A tyrosine sits in a loop just past the end of a helix in the calponin-homology domain of Protein hook from Drosophila grimshawi. That domain was the target here, and the starting antibody Fv gathered several side chains around this one residue. All structures and binding effects below are model predictions, not experimental findings.

Target sequence: NGMYYSLLEWFKTLNLNAPHANAEELADGVALAQALNQFAPESFSDSWLSKIKSSAAGSNWRLRMSNLKKVVEGVYEYYSDVLNYTLQHDFVKPDVQAIAEKCDLTELERLLQLVLGCA

Starting antibody: VH: QVQLVQSGAEVKKPGASVKVSCKGSGYPLFFLQIHWVRQAPGQRLEWIGEIIALAGLTKYNQKFKGRVTLTVDISASTAYMELSSLRSEDTAVYYCARISYPTPDDIWGQGTLVTVSS VL: DVVMTQSPLSLPVTPGEPASISCRSSQSLLNSKGSNLLNWYLQKPGQSPQLLIYGGSNRFSGVPDRFSGSGSGTDFTLKISRVEAEDVGVYYCMQLRHSPVTFGQGTKVEIK

The predicted pose of the binder on its target:
Amino acid sequence: NGMYYSLLEWFKTLNLNAPHANAEELADGVALAQALNQFAPESFSDSWLSKIKSSAAGSNWRLRMSNLKKVVEGVYEYYSDVLNYTLQHDFVKPDVQAIAEKCDLTELERLLQLVLGCA
Amino acid sequence: QVQLVQSGAEVKKPGASVKVSCKGSGYPLFFLQIHWVRQAPGQRLEWIGEIIALAGLTKYNQKFKGRVTLTVDISASTAYMELSSLRSEDTAVYYCARISYPTPDDIWGQGTLVTVSS
Amino acid sequence: DVVMTQSPLSLPVTPGEPASISCRSSQSLLNSKGSNLLNWYLQKPGQSPQLLIYGGSNRFSGVPDRFSGSGSGTDFTLKISRVEAEDVGVYYCMQLRHSPVTFGQGTKVEIK
């Protein structure tokens, strides 16, 4: 996790409603989705954001994983449609189960790299 | 306030390489997409490529086919464009820029004149 | 490569008169969300390009309302309702839907 803490420090400066100060707070995908909504609201609309379950924190890791899948799906679509990158050829897909279940910092770093790349 | 400040003008001989720097000021610049564009005297703007350093992604205009390399030094907040095997037609002003959609930024470096002459 | 064709290439104007610049692309610039990835820039003498219009029709922050963009897909127009002396320079359309990113030839607007 060579860049994780640097990325987190930047992410913490965002004005988001959901907690976003550490890996446990990011692991439910809610803050990540809110950041995408701020970065690119035409691509990550309020309607898209409404599909993210804000009640996933601290309970069922499968609900956290469901949120993270939607985040990854949206990010891949954004890179394809807006940035003209086909990520499945150029980037190792983040393991959302490892994030949701174990707050895996290596996989969270991969996801944070992609999310911040949308800024 | 976010700014992109480029290195100074360069004069090179054909066959040499040039490495132009683009330093960002304002926190936090270098996990963003950076484009490179050039403009030869009296000519249209021409896209060289782009880099998203955090995702490890680069894309190059195939016109430059292996002559251009884009990198970012995240700790120094500096992007670089290196163009090798220079020819006289590479004489141009080179720009780094933050170009984004759908939430647009309009941040361009001041430009770096590279002159290639024998 | 997507070819961007601007017309006219030279546009001498009298201050206070309208101006209109056409940009045509060889391929549609619509993405899957229905957005046009087409920007208009002004490059004033000796300066870096500056954004006027993004997404075909959206005025960038701080750009005077005399500038407007219209069109979709392959045909786009930039209009200046009343040209002012500060509007002189070269106007470029730029597409970013397809790789490589490409620019039009430029339209030089000057006071006659």

Numbering is sequential along each chain. Antibody residues carry a VH or VL label, and unlabelled residues belong to the target. At the start, VH E50, VH I52, VH L57 and VH K59 surrounded that tyrosine, Y85. VH aromatics rested on W10, while VL reached E77, D81 and N84. Each design was built on the best so far, called the template.

## Design 1: VH S100R

VH S100R was likely beneficial for binding, relative to the starting antibody. The serine had made no lasting contact, whereas arginine hydrogen-bonded to the backbones of F39, C118 and A119 and lay against A119. Its length and multiple donors probably let it reach backbone oxygens that serine could not. This became the template.

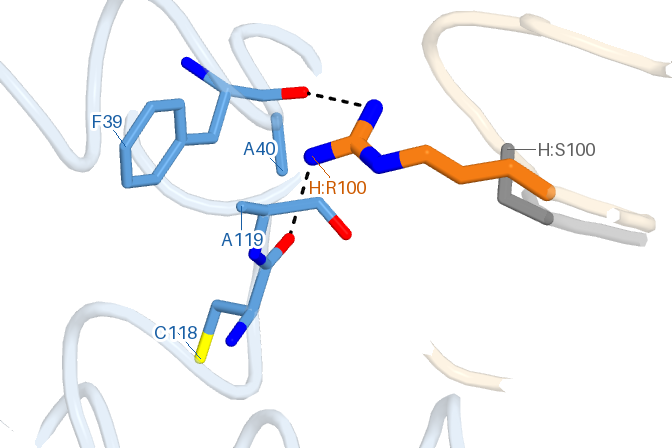
VH S100R beside F39, C118 and A119, with the old side chain gray, the new one orange and target residues blue. These views use one predicted model apiece and draw its polar contacts as dashes; some don't hold up in repeat predictions, and the text doesn't count them.

## Design 2: VH R98I

The model said VH R98I weakened the interface. Isoleucine lost the arginine's hydrogen bond to the A119 backbone, and VH R100 let go of F39. New contacts elsewhere with L83 and Y85 apparently did not compensate, and the template kept VH R98.

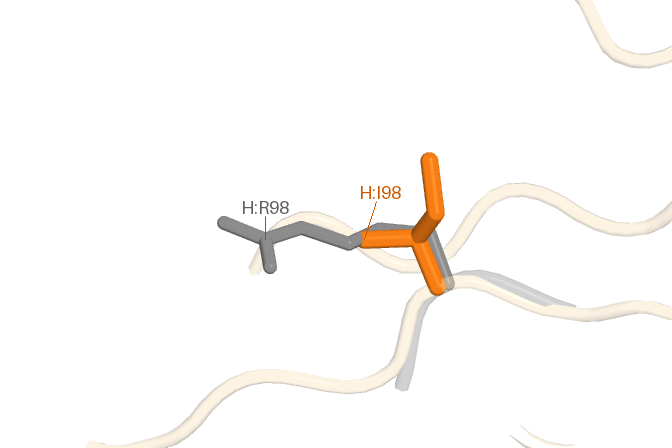
VH R98I, with the old antibody overlaid on the new pose.

## Design 3: VH P102L

VH P102L was worth a look, because it improved predicted binding. Proline had rested against E42 and leucine only grazed it, so the direct contact does not explain the gain. Removing proline's constraint may have let the loop settle, since neighboring VH Y101 now met V82 and L83. The leucine was carried forward.

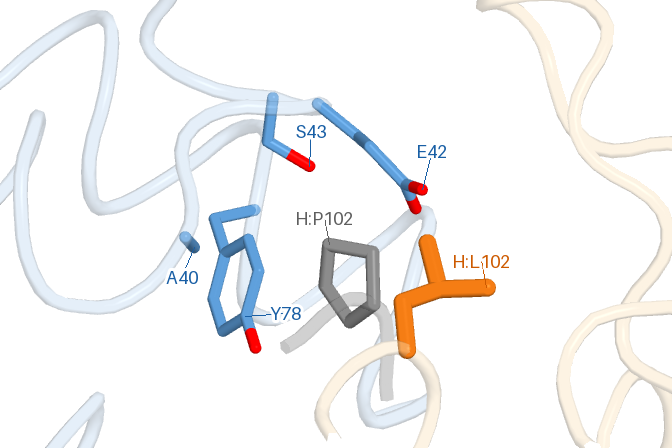
VH P102L near A40, E42 and Y78.

## Design 4: VH K59V

Going by the model, VH K59V likely diminished binding greatly. Lysine had touched N84 and Y85 and hydrogen-bonded to the N84 backbone. Valine, short and without a side-chain donor, kept only Y85, and packing elsewhere on W10, Y79 and Y85 was lost. The lysine stayed.

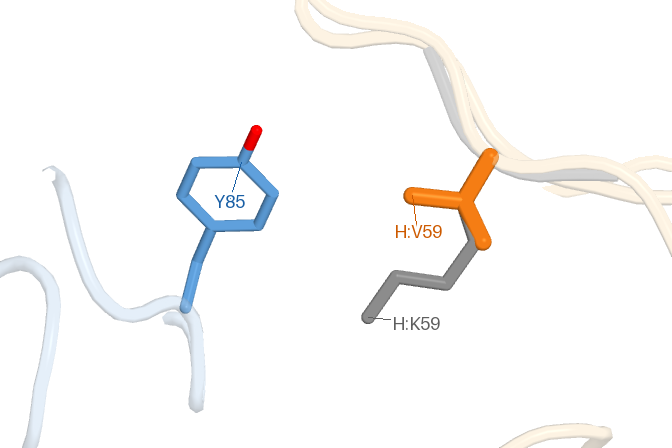
VH K59V beside Y85, with the old antibody overlaid on the new pose.

## Design 5: VL N31Q

Relative to the template, VL N31Q was predicted to be detrimental to binding. Asparagine had sat against D81, but glutamine found no stable partner, and the backbone of VL S32 lost its hydrogen bond to D81. The same amide, one carbon farther out, seemed to fit less well and was dropped.

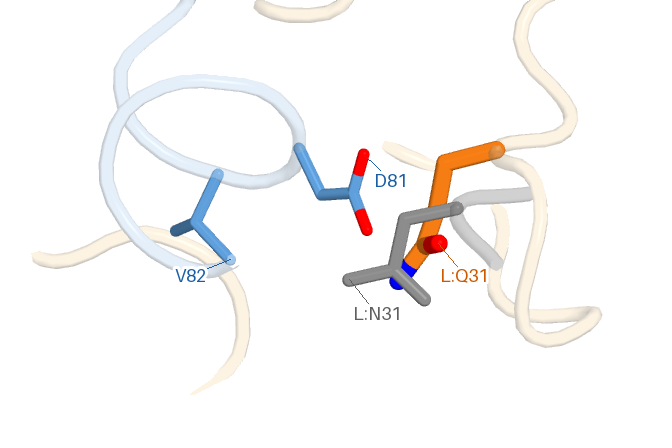
VL N31Q near D81 and V82.

## Design 6: VH P28L + VH F30R + VL N31Q

The model said VH P28L + VH F30R + VL N31Q weakened the interface severely. VH L28 lost the proline's faint contact with W10, and VH R30 lay on W10 where phenylalanine had lain on L7. VL Q31 only brushed D81 and V82. The drop exceeded that of VL N31Q alone, suggesting that the VH pair added harm, though their shares cannot be separated. None was kept.

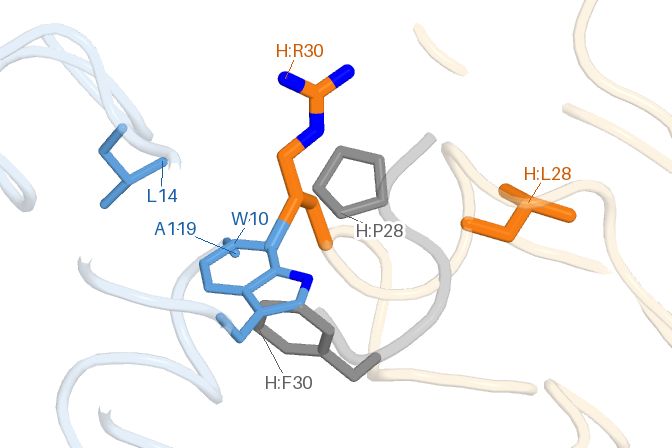
VH P28L + VH F30R near W10, L14 and A119, with the old antibody overlaid on the new pose.

## Design 7: VH Y101R

VH Y101R merited a look, because it improved modelled binding. Arginine preserved the tyrosine's packing on V82 and L83 and added a hydrogen bond to the V82 backbone. Helix ends often expose carbonyl oxygens, which may explain the preference. Elsewhere, VH Q33 gained a hydrogen bond to the G117 backbone and VH E50 one to Y85. This became the template.

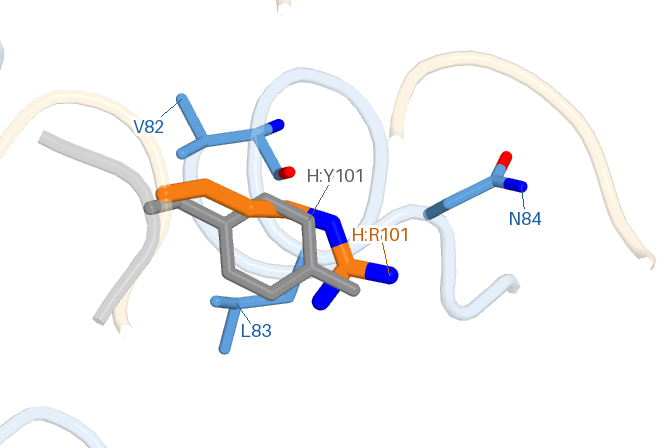
VH Y101R alongside V82, L83 and N84.

## Design 8: VH E50V

From what the model said, VH E50V likely diminished binding sharply. Glutamate had both touched Y85 and hydrogen-bonded to it, while valine did neither. A tyrosine hydroxyl pairs well with a carboxylate, and a small hydrophobe was probably a poor substitute. The glutamate remained.

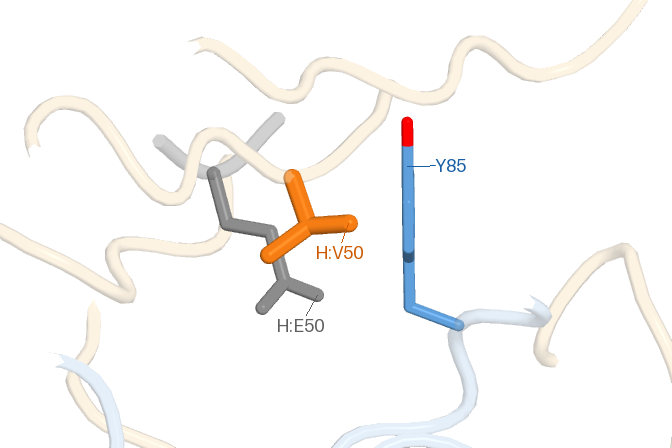
VH E50V next to Y85.

## Design 9: VH R101Q

Compared with the template, VH R101Q was expected to be detrimental to binding. Glutamine still touched V82 but lost the backbone hydrogen bond and the L83 contact. The bonds from VH Q33 and VH E50 also disappeared. Polarity without arginine's reach or charge seemed insufficient, and the template stood.

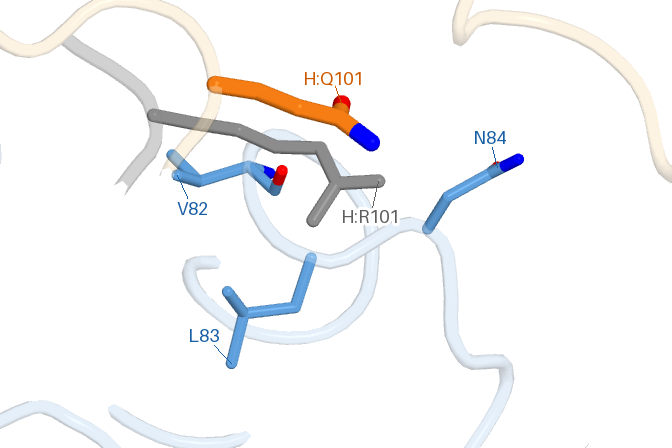
VH R101Q alongside V82, L83 and N84.

## Design 10: VH Q33L

The model said VH Q33L weakened the interface. Leucine preserved the packing on L83, but its side chain could not replace the amide's hydrogen bond to the G117 backbone. VL N31 and VL S32 also lost their hold on D81. The glutamine was retained.

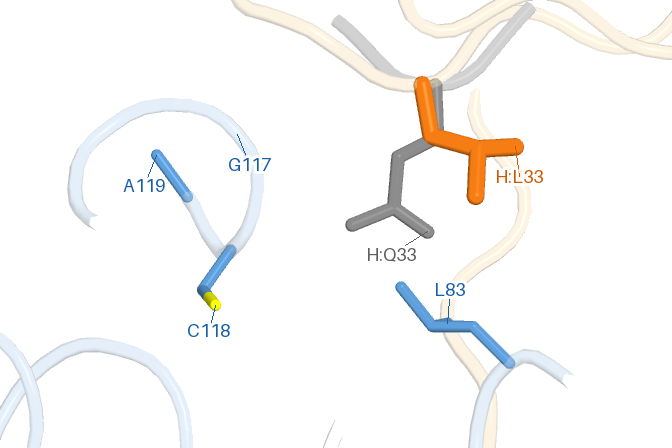
VH Q33L near L83, G117 and C118.

## Design 11: VH R101F

VH R101F was worth a look, because it greatly impaired predicted binding. Like glutamine, phenylalanine kept V82 packing but gave up L83 and the backbone bond, again pointing to the value of a long donor. The contacts do not explain why this penalty was larger. Arginine stayed.

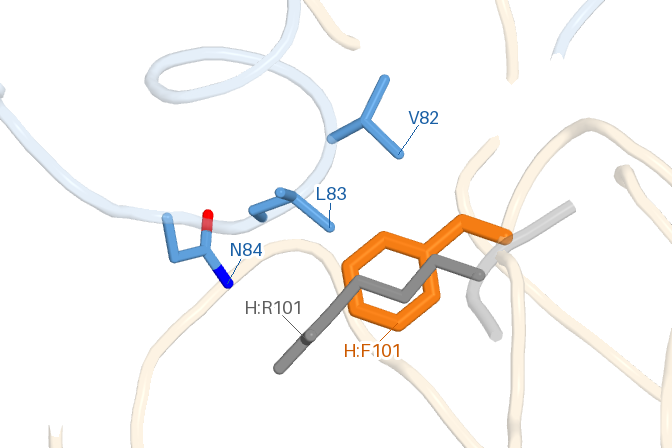
VH R101F alongside V82, L83 and N84.

## Design 12: VH A55L + VL S35N + VL L37F

By the model's account, VH A55L + VL S35N + VL L37F likely enhanced binding. Where alanine had reached only Y79, VH L55 also met F91, Q113 and L114, a largely hydrophobic patch. VL F37 settled against V82, which leucine had merely skimmed, while VL position 35 made no lasting contact before or after. VL R97 gained a salt bridge with D81, although VH E50 lost its hydrogen bond to Y85. Fuller packing is a plausible cause, but no single mutation can take the credit. All three entered the template.

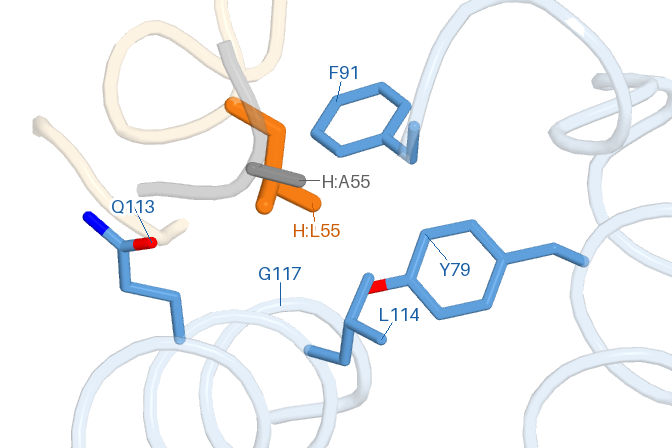
VH A55L among Y79, F91, Q113 and L114.

## Design 13: VH L54Q + VL F37I + VL H98S

Against the template, VH L54Q + VL F37I + VL H98S was likely detrimental to modelled binding. VH Q54 gained a hydrogen bond to the Q113 backbone but lost L7, and VL I37 fell away from V82. VL S98, like the histidine, hardly touched N84. Lost hydrophobic contact may have outweighed the new bond, though the mutations were not tested separately. All were discarded.

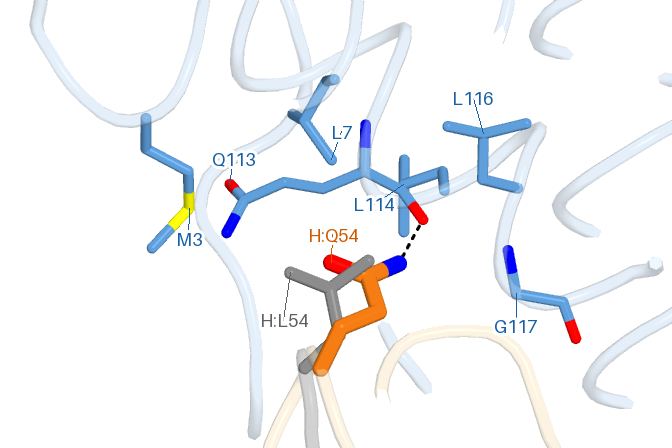
VH L54Q near M3, L7, Q113 and L116.

## Design 14: VH I52D

The model said VH I52D weakened the interface greatly. Isoleucine had only lightly touched L83, Y85 and G117. Aspartate pressed against Y85, while VH L57 lost Y79 and F91. Placing a charge in these mostly nonpolar surroundings probably carried a desolvation cost. The isoleucine stayed.

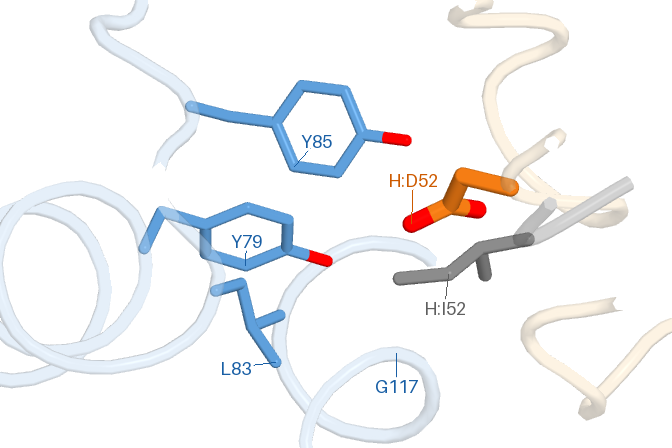
VH I52D among Y79, L83, Y85 and G117.

## Design 15: VL R97L

VL R97L deserved a look, because it impaired computed binding. Arginine had formed a salt bridge with D81 and used its own backbone to hydrogen-bond to N84. Leucine lost both and only grazed N84, and VL N31 lost its hydrogen bond to D81. The mutation was not kept.

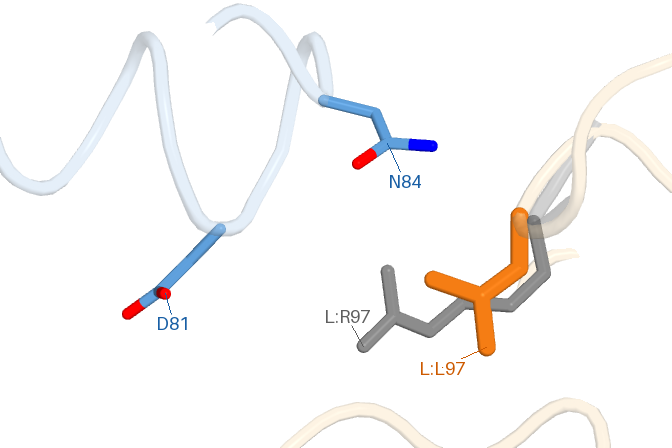
VL R97L beside D81 and N84.

## The assembled interface

Design 12 was the best overall, predicted to bind far better than the start and with a confidently modelled interface. It carried VH A55L + VH S100R + VH Y101R + VH P102L + VL S35N + VL L37F.

Its sequence: VH: QVQLVQSGAEVKKPGASVKVSCKGSGYPLFFLQIHWVRQAPGQRLEWIGEIIALLGLTKYNQKFKGRVTLTVDISASTAYMELSSLRSEDTAVYYCARIRRLTPDDIWGQGTLVTVSS VL: DVVMTQSPLSLPVTPGEPASISCRSSQSLLNSKGNNFLNWYLQKPGQSPQLLIYGGSNRFSGVPDRFSGSGSGTDFTLKISRVEAEDVGVYYCMQLRHSPVTFGQGTKVEIK

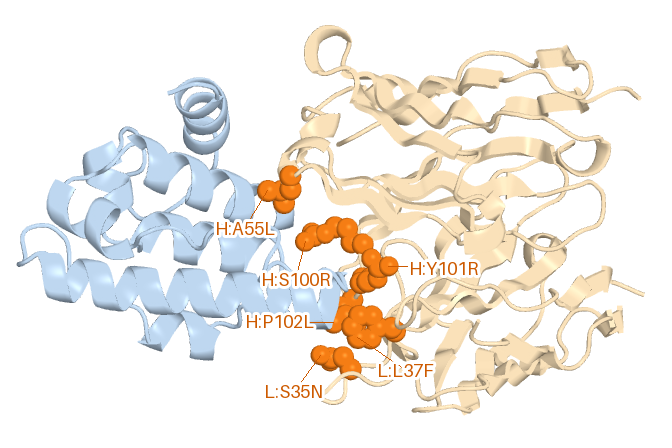
The final complex, with the target pale blue, the antibody pale orange and mutated side chains as orange spheres.

The predictions favored long hydrogen-bond donors aimed at the target's backbone: VH R98 at A119, VH R100 at F39 and C118, VH K59 at N84 and VH Q33 at G117. They also preferred VH R101 and VH E50, although neither one's hydrogen bond persisted in the final model. On the acidic side, VL K33 paired with E77, and VL R97 and VL N31 held D81.

The favored design combined these with hydrophobic packing: VH aromatics over L7 and W10, VH L54 on L7, VH L55 and VH L57 on Y79 and F91, and VH L102 and VL F37 on V82. The predictions argued against swapping the polar anchors for hydrophobes, lengthening VL N31 or putting an acid at VH position 52. Less certainly, since those mutations came in groups, they disfavored polar replacements for VH F30 and VH L54.